Q: An arginine juts from one of this target's helices, with acidic residues on one side and a hydrophobic stretch on the other. The protein is a response regulatory domain-containing protein from an Alphaproteobacteria bacterium.

The target's sequence is: MNKAIIIMLISVNDMPRPRLLIIDDEEMFCAFVAEVAEEMGYEVRVLTTSGEFIATFNAFQPQAVFLDMVMPELDGTEITRLLAERKFCGKLFIVTGYNQQYSKIAKALGELGGLSDVERLSKPLRLEELRRVLRI

The starting binder, a 78-residue helical minibinder, is: NEEENEEIEKEVEKIAKKLGVSRNEATLKILLIIIDVLLALAKAVKETDPELKDALYDAIYKLAKIYKVVAEVKRRKQ

Here is the predicted structure of the unmutated complex.
């Protein structure tokens, strides 16, 4: 066995997993995204309410965020503002089922606030699109 | 106050009639125009007047929340 191949195999096994935070109150959607992301090597945390966002974000330190714009207790533009204030430098996916203008406004506010990597996604997400956006 | 609110509602209904849309749709269109103008202004002054950009950011943020509320009411009634 070539030493370079052995070192590569060891290095792959020791690499930290990318972390995905999902903020969405639709349990079936969260389960679908989490399953695909875990298969792709992500460590996943799910929030179905907004109350623990700050604590979870600080403790989990995600590289990617899936943010639903429409939740009963949370305005998605507020989470986008909080991410900008914390100088989040990972990838923000703004997910919506209905109002594309609202997600467009949220993306523009995020960028104005300093977020550099914001992509808008529409529900329902197909498996191939989800794999594309989660590819490292 | 109630008198100002009644006058505003009358103006929104007048605009809705002229545009051929519901009152809520007219409100959404008006809000979107205001937001788009303020976004363009904020982007234009971002480098030269950061204090104005921050004030515009705060204004746009509040208008976006109002837009969400009105859009949610419209969706429920359709």
């Amino acid at each position: 066995m070539n030493k370079a191949i052995i070192i590569m195999l060891i290095s792959v096994n020791d690499m930290p997993r990318p972390r995905l935070l999902i903020i969405d109150d639709e349990e079936m959607f969260c389960a679908f995204v989490a399953e695909v992301a875990e298969e792709m090597g992500y460590e996943v945390r799910v929030l179905t309410t907004s109350g623990e966002f700050i604590a979870t974000f600080n403790a989990f330190q995600p590289q990617a965020v899936f943010l639903d714009m429409v939740m009963p207790e949370l305005d998605g533009t507020e989470i986008t503002r909080l991410l900008a204030e914390r100088k989040f430098c990972g990838k923000l996916f703004i997910v919506t089922g209905y109002n594309q203008q609202y997600s467009k406004i949220a993306k523009a506010l995020g960028e104005l606030g300093g977020l550099s990597d914001v992509e808008r996604l529409s529900k329902p997400l197909r498996l191939e699109e989800l794999r594309r956006v989660l590819r490292i | 106050n109630e008198e100002e609110n009644e006058e505003i509602e009358k103006e929104v209904e007048k605009i809705a009639k002229k545009l051929g849309v519901s009152r809520n749709e007219a409100t959404l269109k008006i809000l979107l125009i205001i937001i788009d103008v303020l976004l363009a202004l904020a982007k234009a002054v971002k480098e030269t007047d950061p204090e104005l950009k921050d004030a515009l950011y705060d204004a746009i943020y509040k208008l976006a929340k109002i837009y969400k509320v009105v859009a949610e009411v419209k969706r429920r009634k359709q």

How do they meet?

A: All structures and binding outcomes here come from computation, not measurement. The binder's second and third helices cover target Q101, Y102, I105, A108, L109 and L112, and the third also reaches that arginine, R81. Each mutant is compared with the parent, the best binder so far.

Q: Take L to I at position 32 and K to R at position 65. Binder L32 rests on target Q101, while K65 grazes target D75 and E78. Does this mutant bind more or less avidly?

A: Apparently neither; predicted binding looks unchanged, so the parent stays. I32 adds target I105 and R65 forms a salt bridge with D75, but these conservative substitutions bring no net gain.

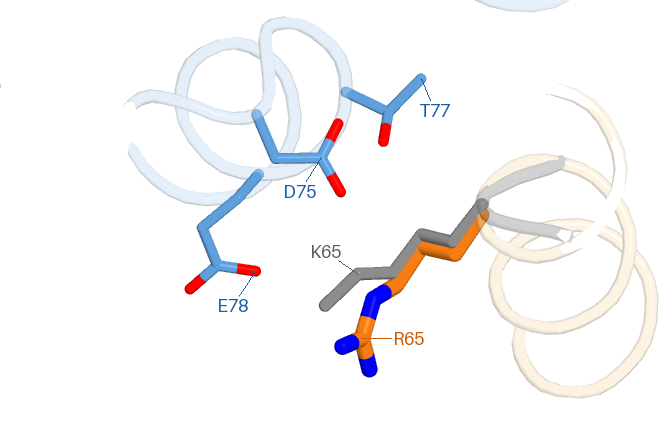
K to R at position 65 beside target D75, T77 and E78, with the old side chain gray, the new one orange and the target blue. These views use one predicted model apiece and draw its polar contacts as dashes; some don't hold up in repeat predictions, and the text doesn't count them.

Q: Binder Y61 lies against target T77, E78 and R81, and K68 touches target Y102 and hydrogen-bonds to the target's L74 backbone. What are Y to W at position 61 and K to V at position 68 likely to do to binding?

A: Likely diminish it, the predictions say. W61 shifts toward target R81 and L109, leaving T77 and E78, while V68 touches target D75 and Y102 without the hydrogen bond. Either loss could be responsible.

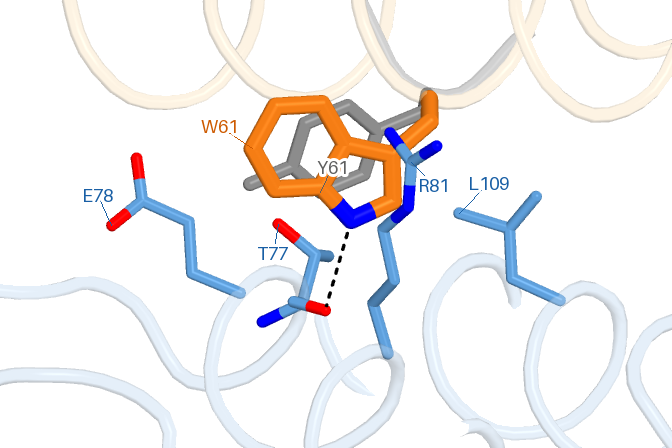
Y to W at position 61, with target T77, E78, R81 and L109.

Q: Hypothetically, would K to F at position 43 and R to H at position 75 make the binder worse or better? Its K43 only brushes target L112, and its R75 target Y98.

A: Better, by prediction, and this becomes the parent. F43 settles against target A108, E111 and L112, while H75 holds no lasting contact. Covering a hydrophobic patch with a ring is the plausible reason, though the substitutions aren't separated.

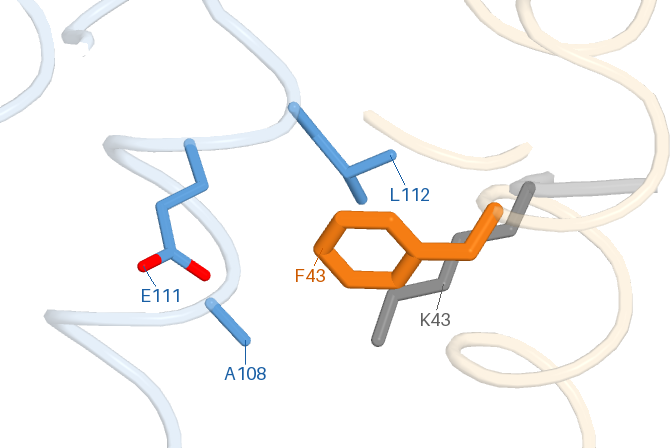
K to F at position 43, with target A108, E111 and L112.

Q: Now F to A at position 43, removing that ring, and Y to R at position 57, where the tyrosine spans target R81, L109, L112 and G113. Is this mutant worse at binding than the parent?

A: Yes, far worse in the prediction. A43 hardly reaches L112, and R57 keeps only L112 and G113. Stripping hydrophobic cover from both positions probably explains it.

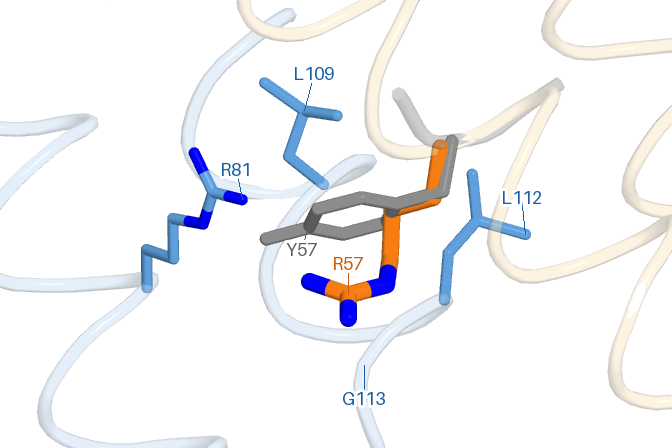
Y to R at position 57, with target R81, L109, L112 and G113.

Q: Binder L32, L39 and Y67 touch target Q101, A108 and Y102, respectively. After L to V at position 32, L to G at position 39 and Y to L at position 67, is binding more or less avid?

A: Much less avid, it seems, with no reliable complex predicted. All three side chains shrink, and glycine also destabilizes helices, so the binding face may lose its shape.

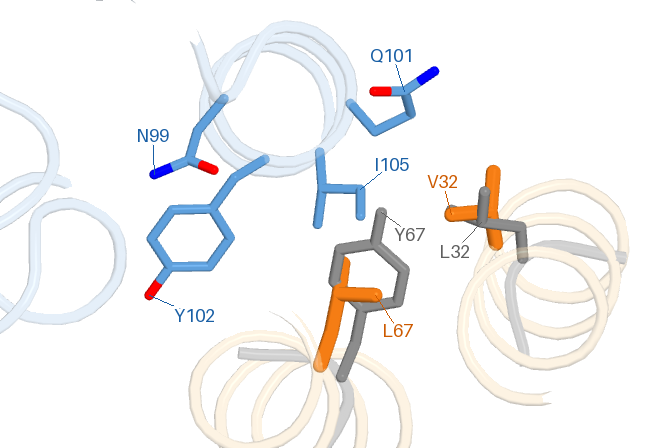
Y to L at position 67 and L to V at position 32, with target N99, Q101, Y102 and I105.

Q: What are L to W at position 39 and K to Y at position 65 likely to do? Binder L39 sits on target A108, and K65 skims target D75 and E78.

A: Likely diminish binding sharply; again the predicted placement is uncertain. Tryptophan may be too bulky opposite A108, and tyrosine removes a positive charge near the acids, but the blame can't be divided.

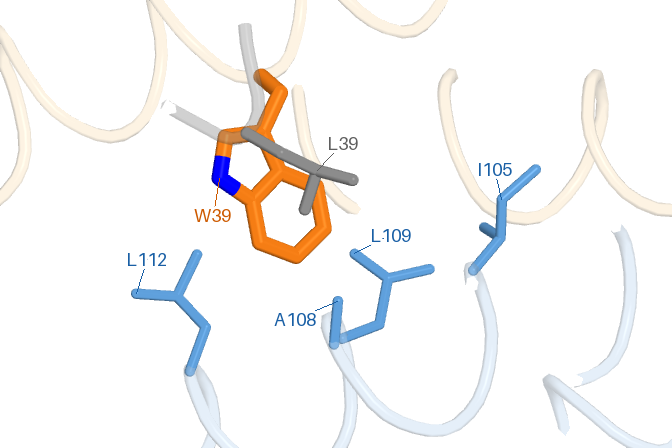
L to W at position 39, with target I105, A108, L109 and L112.

Q: Would N to E at position 5, G to L at position 20 and E to D at position 72 make it worse or better? None of the old residues holds a steady target contact.

A: Better, as modelled, and all three enter the parent. D72 hydrogen-bonds to target Y98, and E5 meets target E78 despite their like charges, although binder K68 loses a salt bridge to target D75. L20 stays off the target but may steady the first helix, since leucine suits helices better than glycine.

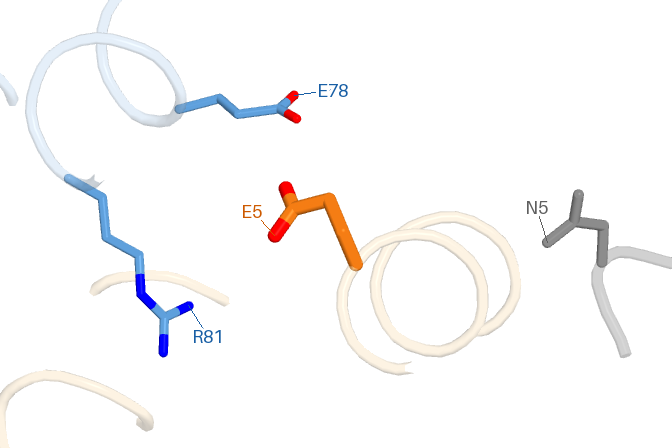
N to E at position 5, with target E78 and R81 and the old binder laid onto the new pose.

Q: Is the mutant with V to S at position 21 and Y to S at position 57 worse than the parent? Binder V21 is off the interface, while Y57 covers target R81, L109 and L112.

A: No, they're predicted to be comparable, and the parent stays. S57 makes only glancing contact, but binder K53 gains a hydrogen bond to the target's L112 backbone, Y61 reaches target L109, and K65 pairs with target E78. Those neighbors may compensate for the missing ring.

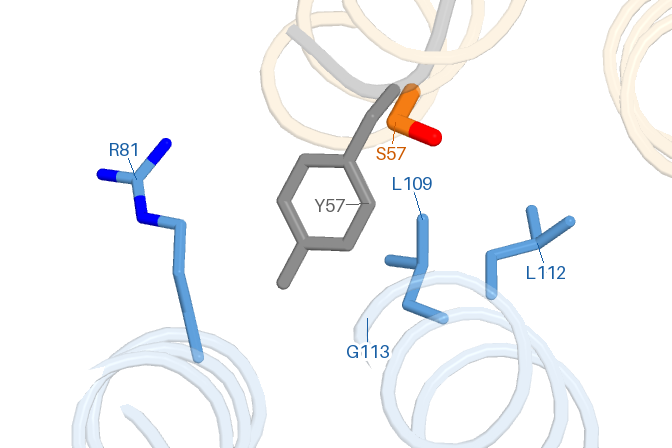
Y to S at position 57, with target R81, L109, L112 and G113.

Q: Binder D58 forms a salt bridge with target R81, and A64 lightly touches target Y102, I105 and L109. After D to Y at position 58 and A to F at position 64, is binding more or less avid?

A: Less avid, the prediction suggests. Y58 loses the bridge and touches nothing steadily. F64 presses on target T77, Y102 and I105, while binder Y67 leaves target Q101. Lost charge pairing or crowding could each explain it.

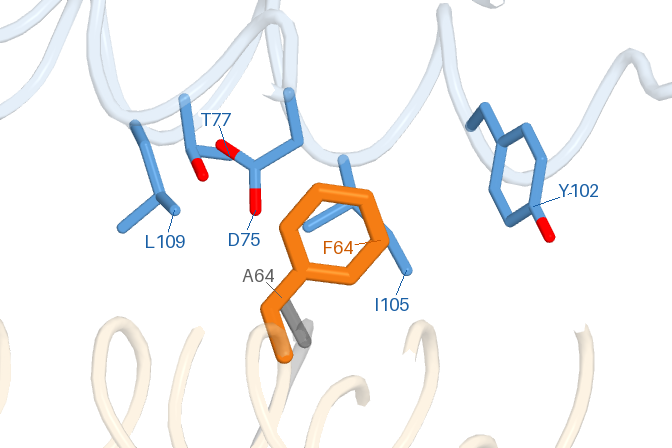
A to F at position 64, with target D75, T77, Y102, I105 and L109.

Q: What are V to A at position 12, K to S at position 53 and I to V at position 66 likely to do? Of these, only K53 touches the target, at L112.

A: Likely diminish predicted binding. S53 scarcely reaches L112, and binder F43 slips off target A108. Lysine's long hydrocarbon stem may be useful cover, or the other two substitutions may loosen the binder's own fold.

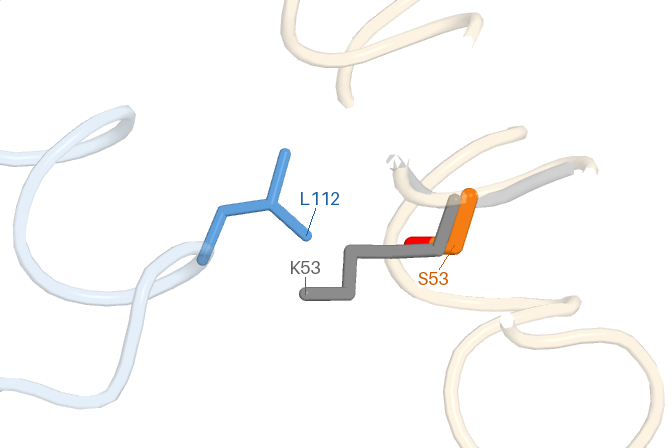
K to S at position 53, with target L112.

Q: Would I to Y at position 35 and Y to S at position 57 make it worse or better? Binder I35 lies on target I105, and Y57 on target R81, L109 and L112.

A: Much worse, by prediction. Y35 still meets I105 and S57 makes little contact, while binder F43 loses target A108 and E5 loses target E78. Since S57 is tolerated in the earlier mutant, suspicion falls on Y35, whose bulk may displace the binder.

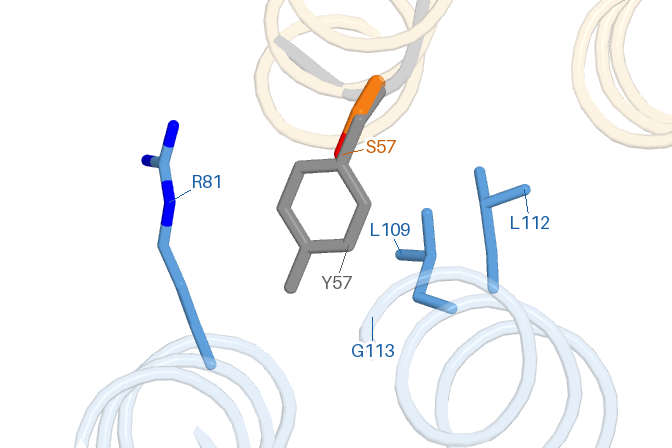
Y to S at position 57, with target R81, L109, L112 and G113.

Q: Consider K to E at position 53, which contacts target L112, and Y to H at position 61, which contacts target T77, E78 and R81. Is this mutant worse than the parent?

A: Yes, predicted binding is far worse. E53 still touches L112, and H61 hydrogen-bonds to T77 and the E78 backbone but abandons R81. Those bonds may not replace the larger ring's packing, and an acid may sit poorly near the backbone carbonyls ending the target's helix.

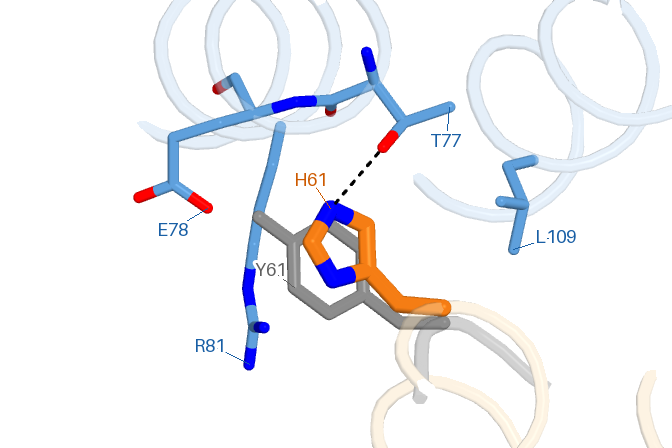
Y to H at position 61, with target T77, E78, R81 and L109.

Q: Binder L32 leans on target Q101, and I60 on target L109. After L to E at position 32 and I to R at position 60, is binding more or less avid?

A: Far less avid, it seems, and no trustworthy complex is predicted. Both substitutions put charge on the binder's hydrophobic face, where burying it is probably costly.

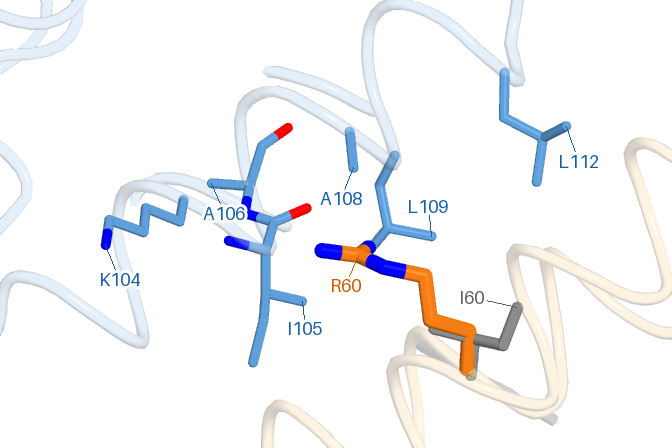
I to R at position 60, laid onto the earlier design's pose, with target I105, A108, L109 and L112.

Q: Binder A71 just brushes target N99, and in this parent H75 rests on target Y98. What are A to K at position 71 and H to Y at position 75 likely to do?

A: Likely diminish it, as computed. K71 gains nothing, Y75 only grazes Y98, and binder D72 loses its hydrogen bond to Y98. The larger side chains may disturb the fit along this target loop.

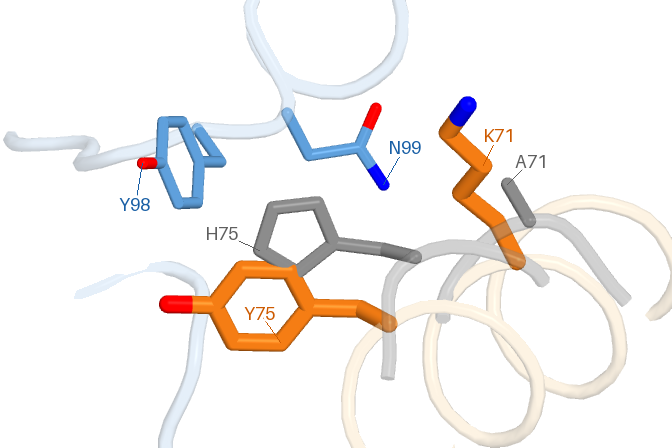
A to K at position 71 and H to Y at position 75, with target Y98 and N99.

Q: Would E to K at position 5 and Y to R at position 57 make it worse or better? Binder E5 lies against target E78, and Y57 against target R81, L109 and L112.

A: Worse, in the prediction. K5 drifts off the target despite the acid nearby. R57 touches target L112 and G113 but brings positive charge close to R81, and that repulsion may be why arginine fares worse here than serine can.

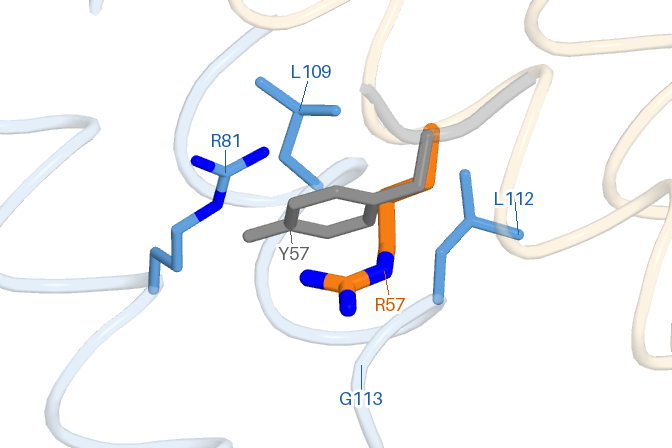
Y to R at position 57, with target R81, L109, L112 and G113.

Q: Is the mutant with R to D at position 23, in a binder loop, and L to I at position 28, in its second helix, worse than the parent? Neither old residue contacts the target steadily.

A: No, it's predicted to be better, and it becomes the parent. The new residues also stay off the target; binder Y67 gains target N99 and K68 loses target D75. The contacts don't clearly explain the gain, which may come through the binder's fold.

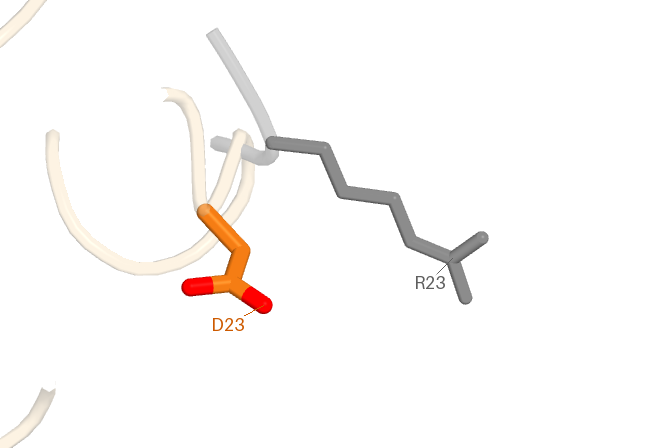
R to D at position 23, with no target residue close enough to be drawn.

Q: In this parent, binder E5 touches target E78 and forms a salt bridge with target R81, while K65 forms one with target D75. After E to M at position 5 and K to W at position 65, is binding more or less avid?

A: Less avid, by prediction. M5 still touches E78 and W65 lies on D75, but both salt bridges vanish. This charged edge seems to prefer complementary charges over hydrophobic bulk.

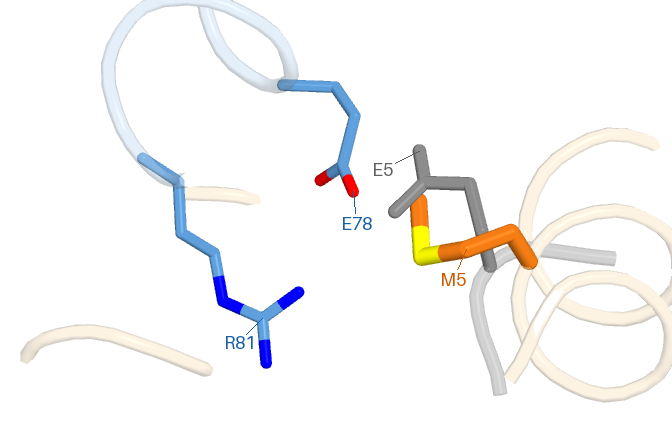
E to M at position 5, with target E78 and R81.

Q: Which design comes out best overall?

A: The current parent, predicted to bind far better than the start, with a confidently modelled interface. It carries forward E5, L20, D23, I28, F43, D72 and H75.

Its sequence is: NEEEEEEIEKEVEKIAKKLLVSDNEATIKILLIIIDVLLALAFAVKETDPELKDALYDAIYKLAKIYKVVADVKHRKQ

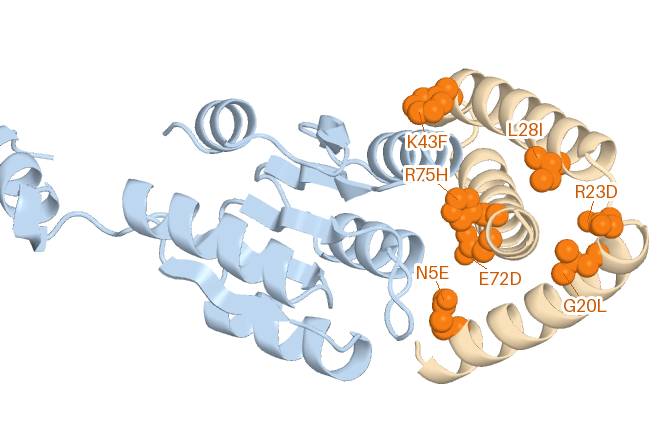
The final complex, with the target pale blue, the binder pale orange and side chains that differ from the start as orange spheres.

Q: What does this target want from a binder?

A: The predictions favor a snug hydrophobic center: binder L32, I35, L39, A42, F43 and I60 along target Q101, I105, A108, L109 and L112, with K53 also covering L112. They favor tyrosines at binder position 61, over target T77, E78 and R81, and position 67, by target N99 and Y102. Position 57 can accept serine in place of tyrosine, but both mutants with arginine there fare worse.

At the edges, they favor an acid at binder position 5 near target R81, a base at position 65 near target D75, and binder D72 and H75 beside target Y98. They argue against charge at positions 32 and 60, large rings at 35, 39 and 64, and shrinking several interface residues together. Because the substitutions come in groups, each single-position preference remains an inference.